The target is a bacterial peptide methionine sulfoxide reductase, or a domain of it: MVDRVPEGWTVVAYEGRSYGLTRTTRVHGQSISISAEELGGDDLISANVYRTRKAEHLRPCEVSEAKVLAFLRGWTPA

The starting binder is an antibody Fv: VH: QVQLVQSGAEVKKPGASVKVSCKAFGYTFINDLIHWVRQAPGQGLEWVGWINPESGRTNYAQKFQGRVTMTRDTSISTAYMELSRLRSDDTAVYYCARFLVKDHAFDIWGQGTMVTVSS VL: DIQMTQSPSSVSASVGDRVTIACRASESVTRLVNWYQQRPGKAPQLLIYAASNLQSGVPSRFSGSGSGTDFTLTINSLQPEDFATYYCQQVLRAPLTFGGGTKLEIK

This is the structural model for those sequences.
Amino acid sequence: MVDRVPEGWTVVAYEGRSYGLTRTTRVHGQSISISAEELGGDDLISANVYRTRKAEHLRPCEVSEAKVLAFLRGWTPA
Amino acid sequence: QVQLVQSGAEVKKPGASVKVSCKAFGYTFINDLIHWVRQAPGQGLEWVGWINPESGRTNYAQKFQGRVTMTRDTSISTAYMELSRLRSDDTAVYYCARFLVKDHAFDIWGQGTMVTVSS
Amino acid sequence: DIQMTQSPSSVSASVGDRVTIACRASESVTRLVNWYQQRPGKAPQLLIYAASNLQSGVPSRFSGSGSGTDFTLTINSLQPEDFATYYCQQVLRAPLTFGGGTKLEIK
Repeated sequence: MVDRVPEGWTVVAYEGRSYGLTRTTRVHGQSISISAEELGGDDLISANVYRTRKAEHLRPCEVSEAKVLAFLRGWTPA
Repeated sequence: QVQLVQSGAEVKKPGASVKVSCKAFGYTFINDLIHWVRQAPGQGLEWVGWINPESGRTNYAQKFQGRVTMTRDTSISTAYMELSRLRSDDTAVYYCARFLVKDHAFDIWGQGTMVTVSS
Repeated sequence: DIQMTQSPSSVSASVGDRVTIACRASESVTRLVNWYQQRPGKAPQLLIYAASNLQSGVPSRFSGSGSGTDFTLTINSLQPEDFATYYCQQVLRAPLTFGGGTKLEIK
């Protein structure tokens, strides 16, 4: 799910709205920051993703895990 | 009448800093991104970065990282771009532009601010 | 970074001519390409957004097409006021890069 997010800032669509989707990869690819900021609105989806040998661990930032996962599944290229 | 109005021309010496302002009229300032684009004399357009006026978040082109700072004051609907450690090749017209979310386009541009860096 | 390659770098044409300007992206930018006109001494002005949509107030002799990597701007029946430099820009991913420009000179 996270693998399809481009590094850096990308304009995307989600549920009929435009977002600036930012991916920042740190610590030899083991820590990924995801931020989606609604353009022209106040919605914000933010989470960190920590990768281990076994799994990816999603850590939402002041939003529900369900909201983050719905965004990660549902965004499309603008 | 939507418009962006920029501060006046600047002449600076190498090593100095410059801060250009961009005041918005006729729309809700926090609704759209403000981008900065520069144009050296006789040259093309070069993207510098953006600021989200609502959040204050920014994104800068790599070549300006560490030298550019974009800020805003929402109480006066004004965005700012500051460029430090100026060099002669920073001589350019600096534009602010609204990135209209609906169209994904720079539909309104400021008039430009000429920054001349010379000894 | 996504490179935008614009051709030709300049063109001379007569009033009434049809002019086509090309822009190629180094990778797919979907339809997220805009076209701008810049008259001497002025800020750029939006002509076309999302590859083919004409901005309000822009004459219908301007049109755009393309998707993916290859885009064109066409001016049908060139007018004297069309003397300007034209830029394409991708707006998919930062840095939001511009083409090198096409200077249109009217004979």

The site centres on target strands carrying Trp9 to Val11, Ser18, Ser35 and Glu37, along with the loop from Leu39 to Asp42 and the terminal Ala78. Binder residues are marked HC (heavy chain) or LC (light chain) and numbered sequentially along each chain. All structures and binding effects here are computed rather than measured, and may be mistaken.

Each mutant is built on and compared with the reference, the best design so far.

Problem: LC Ala94, in CDR-L3, rests against target Trp9, and their backbones share a hydrogen bond. True or false: LC p.Ala94Phe weakens predicted binding.

Solution: True, it weakens. The mutant cannot be placed reliably on the target, so its contacts are unknown. A phenyl ring may be too large where the backbones come so close.

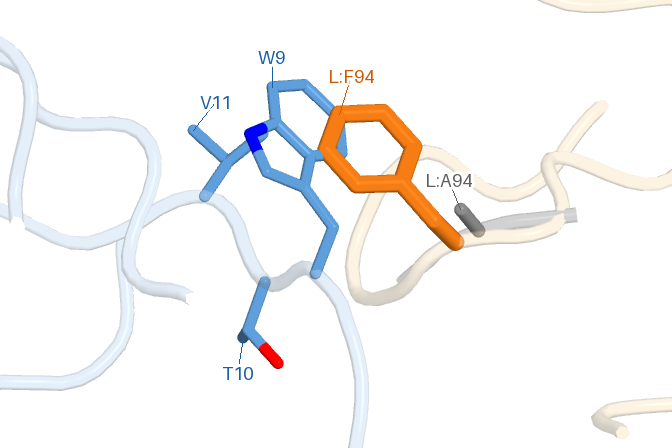
LC p.Ala94Phe overlaid on the reference pose near target Trp9, Thr10 and Val11, with the old side chain gray, the new one orange and target residues blue. Throughout, dashed lines are the polar contacts of just the one model drawn; the discussion ignores those that don't recur across predictions.

Problem: HC Arg57, in CDR-H2, hydrogen-bonds to target Ser35 and forms a salt bridge with target Glu37. Judge HC p.Arg57Thr: does modelled binding drop?

Solution: Yes, it drops, and no dependable binding arrangement emerges. Short, neutral threonine probably replaces neither the reach nor the charge of arginine.

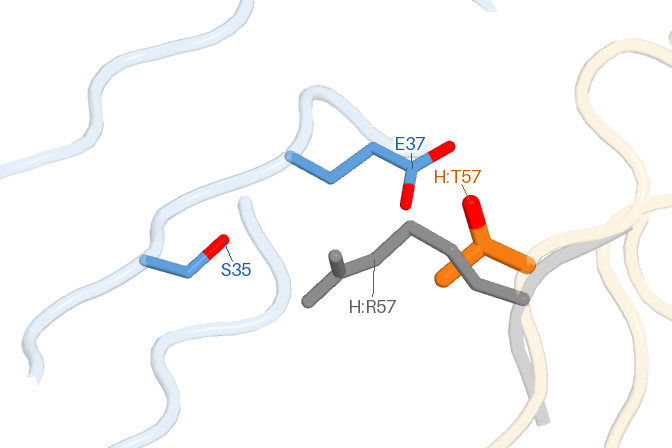
HC p.Arg57Thr with target Ser35 and Glu37.

Problem: LC p.Ala94Lys puts a flexible, charged side chain in place of the alanine against target Trp9. What is the predicted effect on binding?

Solution: Decline. The binder's placement is again uncertain. Lysine and phenylalanine differ in chemistry but both outsize alanine, which suggests that space is the constraint.

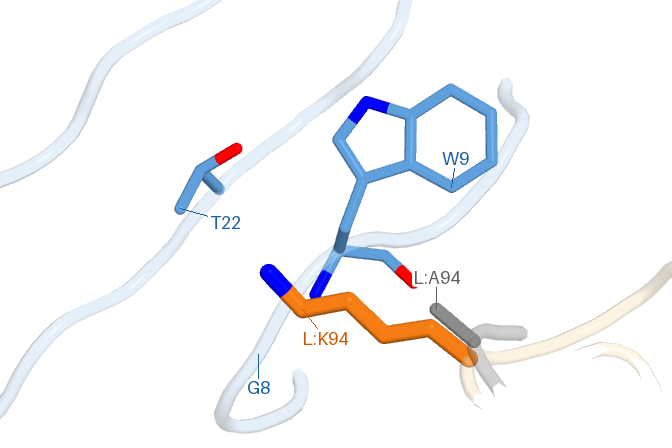
LC p.Ala94Lys overlaid on the reference pose, with target Gly8, Trp9 and Thr22.

Problem: LC Thr30, in CDR-L1, hydrogen-bonds to the backbone of target Ala78, while LC Arg93, in CDR-L3, grazes target Pro6, Glu7, Trp9 and Thr10. Is LC p.Thr30Met with LC p.Arg93Ser likely to strengthen binding?

Solution: No, the pair is predicted to weaken it, and gives no trustworthy structure of the complex. Losing the threonine hydroxyl could matter, but the two changes cannot be separated.

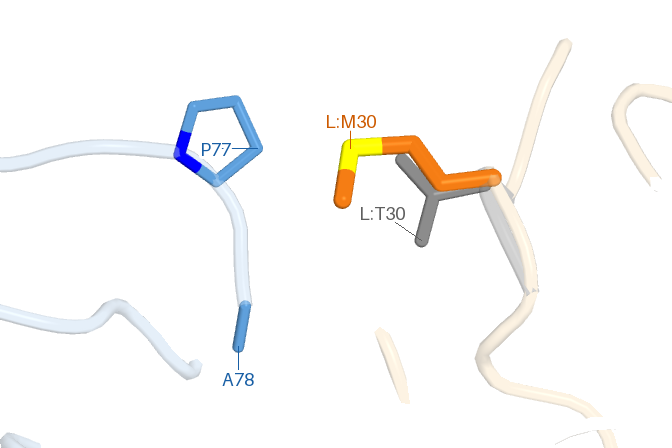
LC p.Thr30Met overlaid on the reference pose, with target Pro77 and Ala78.

Problem: LC Leu92, in CDR-L3, lies against target Thr10 and pairs backbones with target Val11. True or false: LC p.Leu92Gln makes a weaker predicted binder.

Solution: False; computed binding barely shifts, and the reference stays. Glutamine keeps the backbone pairing and trades the Thr10 packing for another hydrogen bond to the Val11 backbone, while LC Leu32 gains contact with that valine. The gains and losses may cancel.

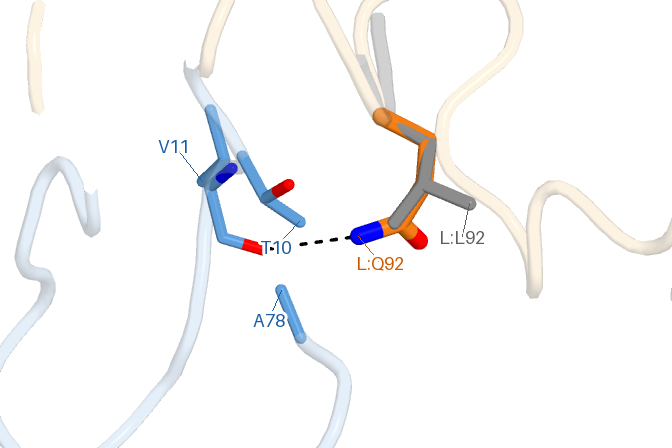
LC p.Leu92Gln with target Thr10, Val11 and Ala78.

Problem: LC Leu32, in CDR-L1, sits against target Ala78. Does predicted binding fall with LC p.Leu32Phe?

Solution: Yes, it falls. The modelled complex is too uncertain to read contacts from. Both residues are hydrophobic, so the ring's size or flat shape may be at fault.

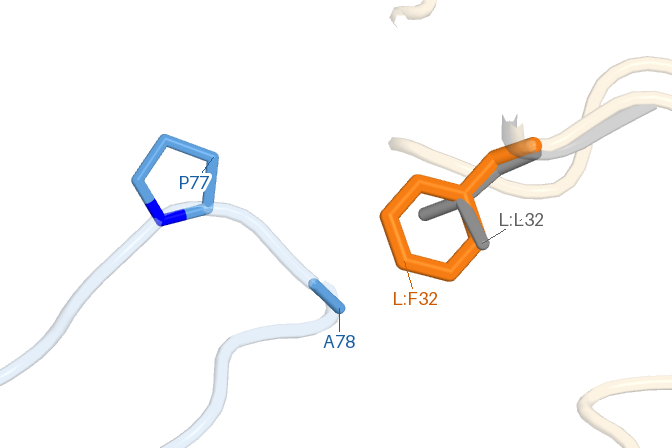
LC p.Leu32Phe overlaid on the reference pose, with target Pro77 and Ala78.

Problem: HC His104, in CDR-H3, contacts target Val11 and hydrogen-bonds to target Ser18. What verdict describes the computed effect of HC p.His104Leu?

Solution: Improvement. This mutant becomes the reference. Leucine gives up the hydrogen bond but stays against Val11. A nonpolar side chain probably suits that valine better, since a buried polar group does not always repay the cost of shedding its water.

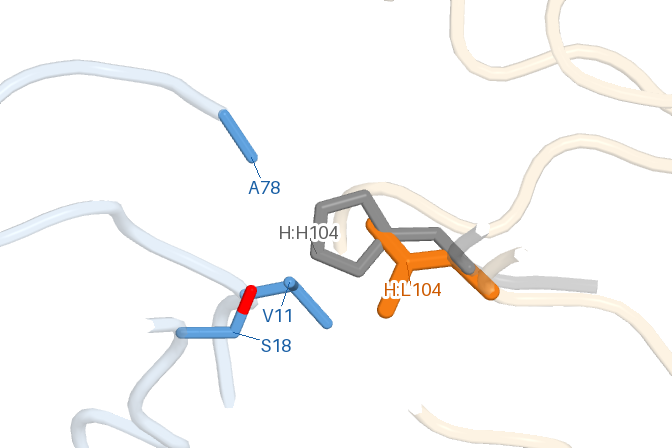
HC p.His104Leu with target Val11, Ser18 and Ala78.

Problem: HC Glu54, in CDR-H2, only skims target Gly41 and Asp42. Is HC p.Glu54Arg likely to tighten binding?

Solution: Yes, the predicted gain is large, and the change is carried forward. Arginine forms a salt bridge with target Asp42, hydrogen-bonds to the backbones of Gly40 and Gly41, and leans on Gly41. Turning charge repulsion into attraction probably explains much of this, and glycines leave their backbone easy to reach.

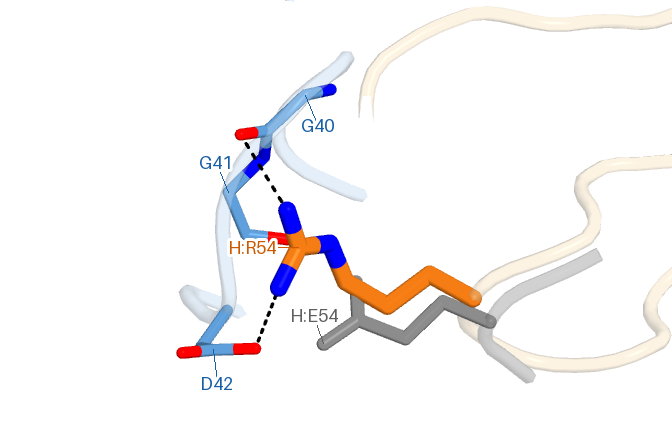
HC p.Glu54Arg with target Gly40, Gly41 and Asp42.

Problem: HC Arg54 now engages target Gly40, Gly41 and Asp42. Could you say whether HC p.Arg54Gln is favourable for modelled binding?

Solution: No, it is unfavourable. Glutamine rests against Asp42 but makes neither the salt bridge nor the backbone hydrogen bonds. Polarity alone seems a poor substitute for arginine's charge and length.

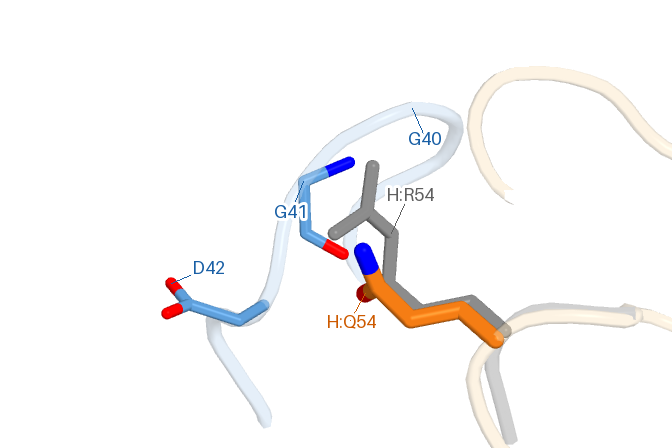
HC p.Arg54Gln with target Gly40, Gly41 and Asp42.

Problem: LC Val91, in CDR-L3, makes only glancing contact with target Val11. True or false: LC p.Val91Tyr lowers predicted affinity.

Solution: True, and by a wide margin. Tyrosine also hardly meets Val11, so the contacts do not explain the loss. The ring might disturb the antibody's own loop packing.

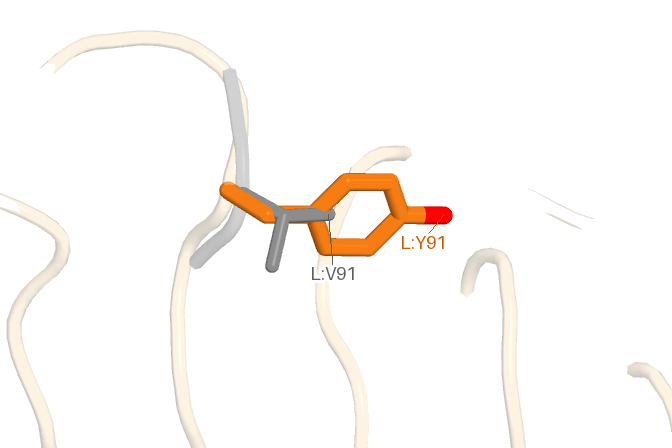
LC p.Val91Tyr, with no target residue near enough to be drawn.

Problem: HC Arg54 bridges to target Asp42, and LC Leu92 contacts target Thr10 and Val11. Judge HC p.Arg54Asp together with LC p.Leu92Tyr: does computed binding drop?

Solution: Yes, steeply. Aspartate puts a negative charge beside target Asp42, and HC Leu33 loses contact with target Leu39. Tyrosine keeps the contacts of LC Leu92 and adds target Pro77, while LC Leu32 reaches target Val11. Replacing arginine's bonds with repulsion is a plausible cause, though neither change is tested alone.

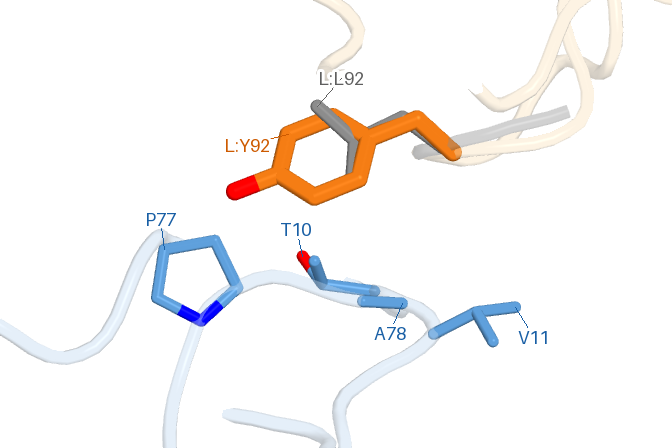
LC p.Leu92Tyr with target Thr10, Val11, Pro77 and Ala78.

Problem: HC Arg54 holds the target's Gly40 to Asp42 loop, while LC Leu96, in CDR-L3, only brushes target Trp9 in this reference. What is predicted for HC p.Arg54Asn with LC p.Leu96Trp?

Solution: Decline, and a large one. Asparagine scarcely reaches the loop. Tryptophan settles against target Trp9 and LC Arg93 gains hydrogen bonds to target Thr10 and the Glu7 backbone, but HC Leu33 loses its packing with target Trp9 and Leu39. The missing arginine probably contributes, and the bulky tryptophan may too.

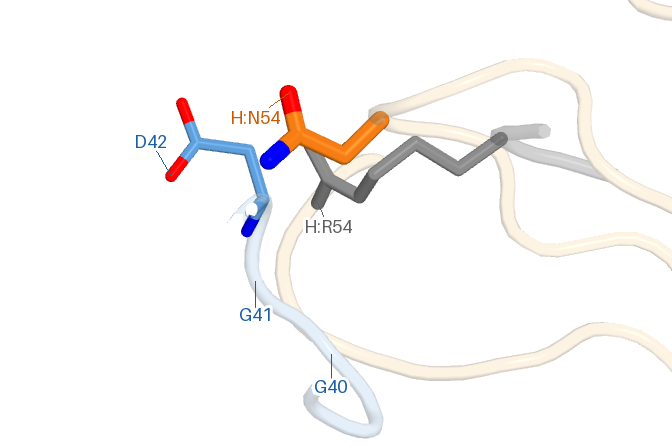
HC p.Arg54Asn with target Gly40, Gly41 and Asp42.

Problem: HC Ser55, in CDR-H2, hydrogen-bonds to target Glu37, and LC Leu96 lightly touches target Trp9. Would you expect HC p.Ser55Lys with LC p.Leu96Ser to favour binding?

Solution: Yes, the prediction is favourable, and both changes join the reference. Lysine loses the hydrogen bond and just grazes target Asp42, while the new serine has no lasting target contact. LC Arg93 gains hydrogen bonds to target Thr10 and the Glu7 backbone, and HC Leu33 loses its packing with target Trp9. Direct contacts do not explain the gain. Extra positive charge near an acidic patch could help, as could more room for CDR-L3, but neither change can be credited alone.

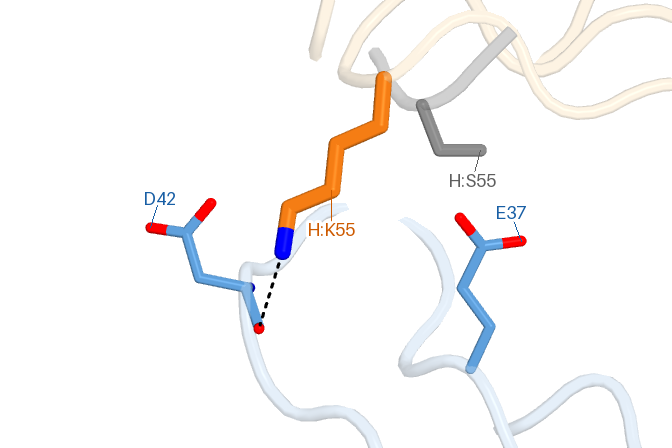
HC p.Ser55Lys with target Glu37 and Asp42.

Problem: LC Arg93 now lies along target Thr10, hydrogen-bonding to it and to the backbone of target Glu7. True or false: LC p.Arg93Met weakens modelled binding.

Solution: False; it holds about level, and the reference keeps its arginine. Methionine retains the Thr10 packing without the hydrogen bonds, which suggests that those bonds add little on balance.

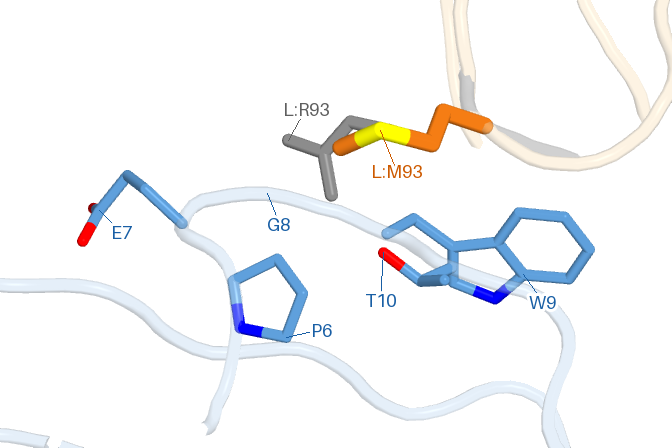
LC p.Arg93Met with target Pro6 through Thr10.

Problem: LC Val91 still sits at the fringe of target Val11. Does predicted binding drop with LC p.Val91Trp?

Solution: Yes, sharply. Tryptophan does pack against Val11, so the contacts fail to account for the result. Taken with tyrosine, it suggests that this position cannot house a large aromatic ring without strain.

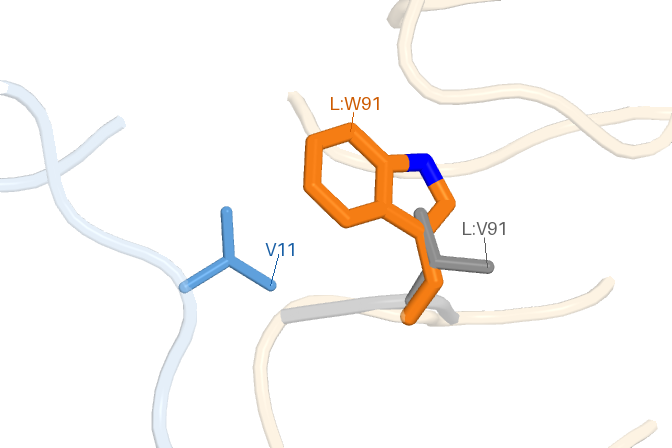
LC p.Val91Trp with target Val11.

The best design carries HC p.Glu54Arg, HC p.Ser55Lys, HC p.His104Leu and LC p.Leu96Ser. Its interface is modelled with confidence, and it is predicted to bind far better than the start.

Its sequence is: VH: QVQLVQSGAEVKKPGASVKVSCKAFGYTFINDLIHWVRQAPGQGLEWVGWINPRKGRTNYAQKFQGRVTMTRDTSISTAYMELSRLRSDDTAVYYCARFLVKDLAFDIWGQGTMVTVSS VL: DIQMTQSPSSVSASVGDRVTIACRASESVTRLVNWYQQRPGKAPQLLIYAASNLQSGVPSRFSGSGSGTDFTLTINSLQPEDFATYYCQQVLRAPSTFGGGTKLEIK

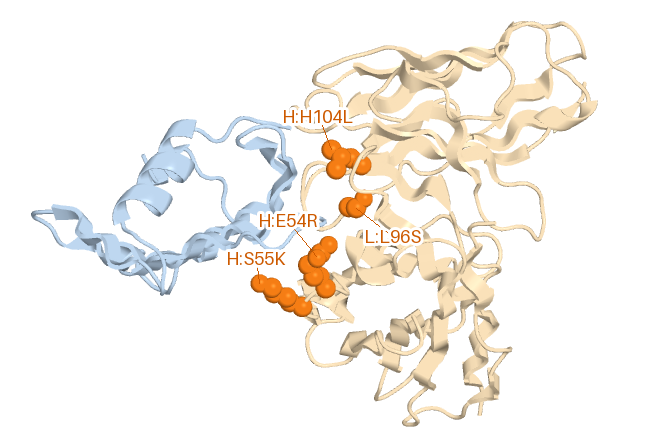
The whole final complex, with the target pale blue, the binder pale orange and side chains that differ from the start as orange spheres.

Against this target, the predictions favour long, positive side chains facing the acidic patch: HC Arg54 for target Asp42 and the neighbouring glycines, and HC Arg57 for target Glu37 and Ser35. HC Asn52 adds a hydrogen bond to that glutamate. HC Lys55 and LC Ser96 are favoured as a pair.

The target's nonpolar residues are met by nonpolar partners. Leucine is preferred to histidine at HC 104, against target Val11. HC Trp50 covers target Trp9, and HC Leu33 and HC Val101 cover target Leu39, although these positions are never varied.

On the light chain, the favoured design pairs the backbones of LC 92 and LC 94 with the target's Trp9 to Val11 strand, keeps LC Ala94 small, and meets target Ala78 with LC Thr30 and LC Leu32. Glutamine is tolerated at LC 92 and methionine at LC 93. The predictions argue against acidic or shorter neutral residues at HC 54, threonine at HC 57, large side chains at LC 94, phenylalanine at LC 32 and, especially, large aromatic rings at LC 91.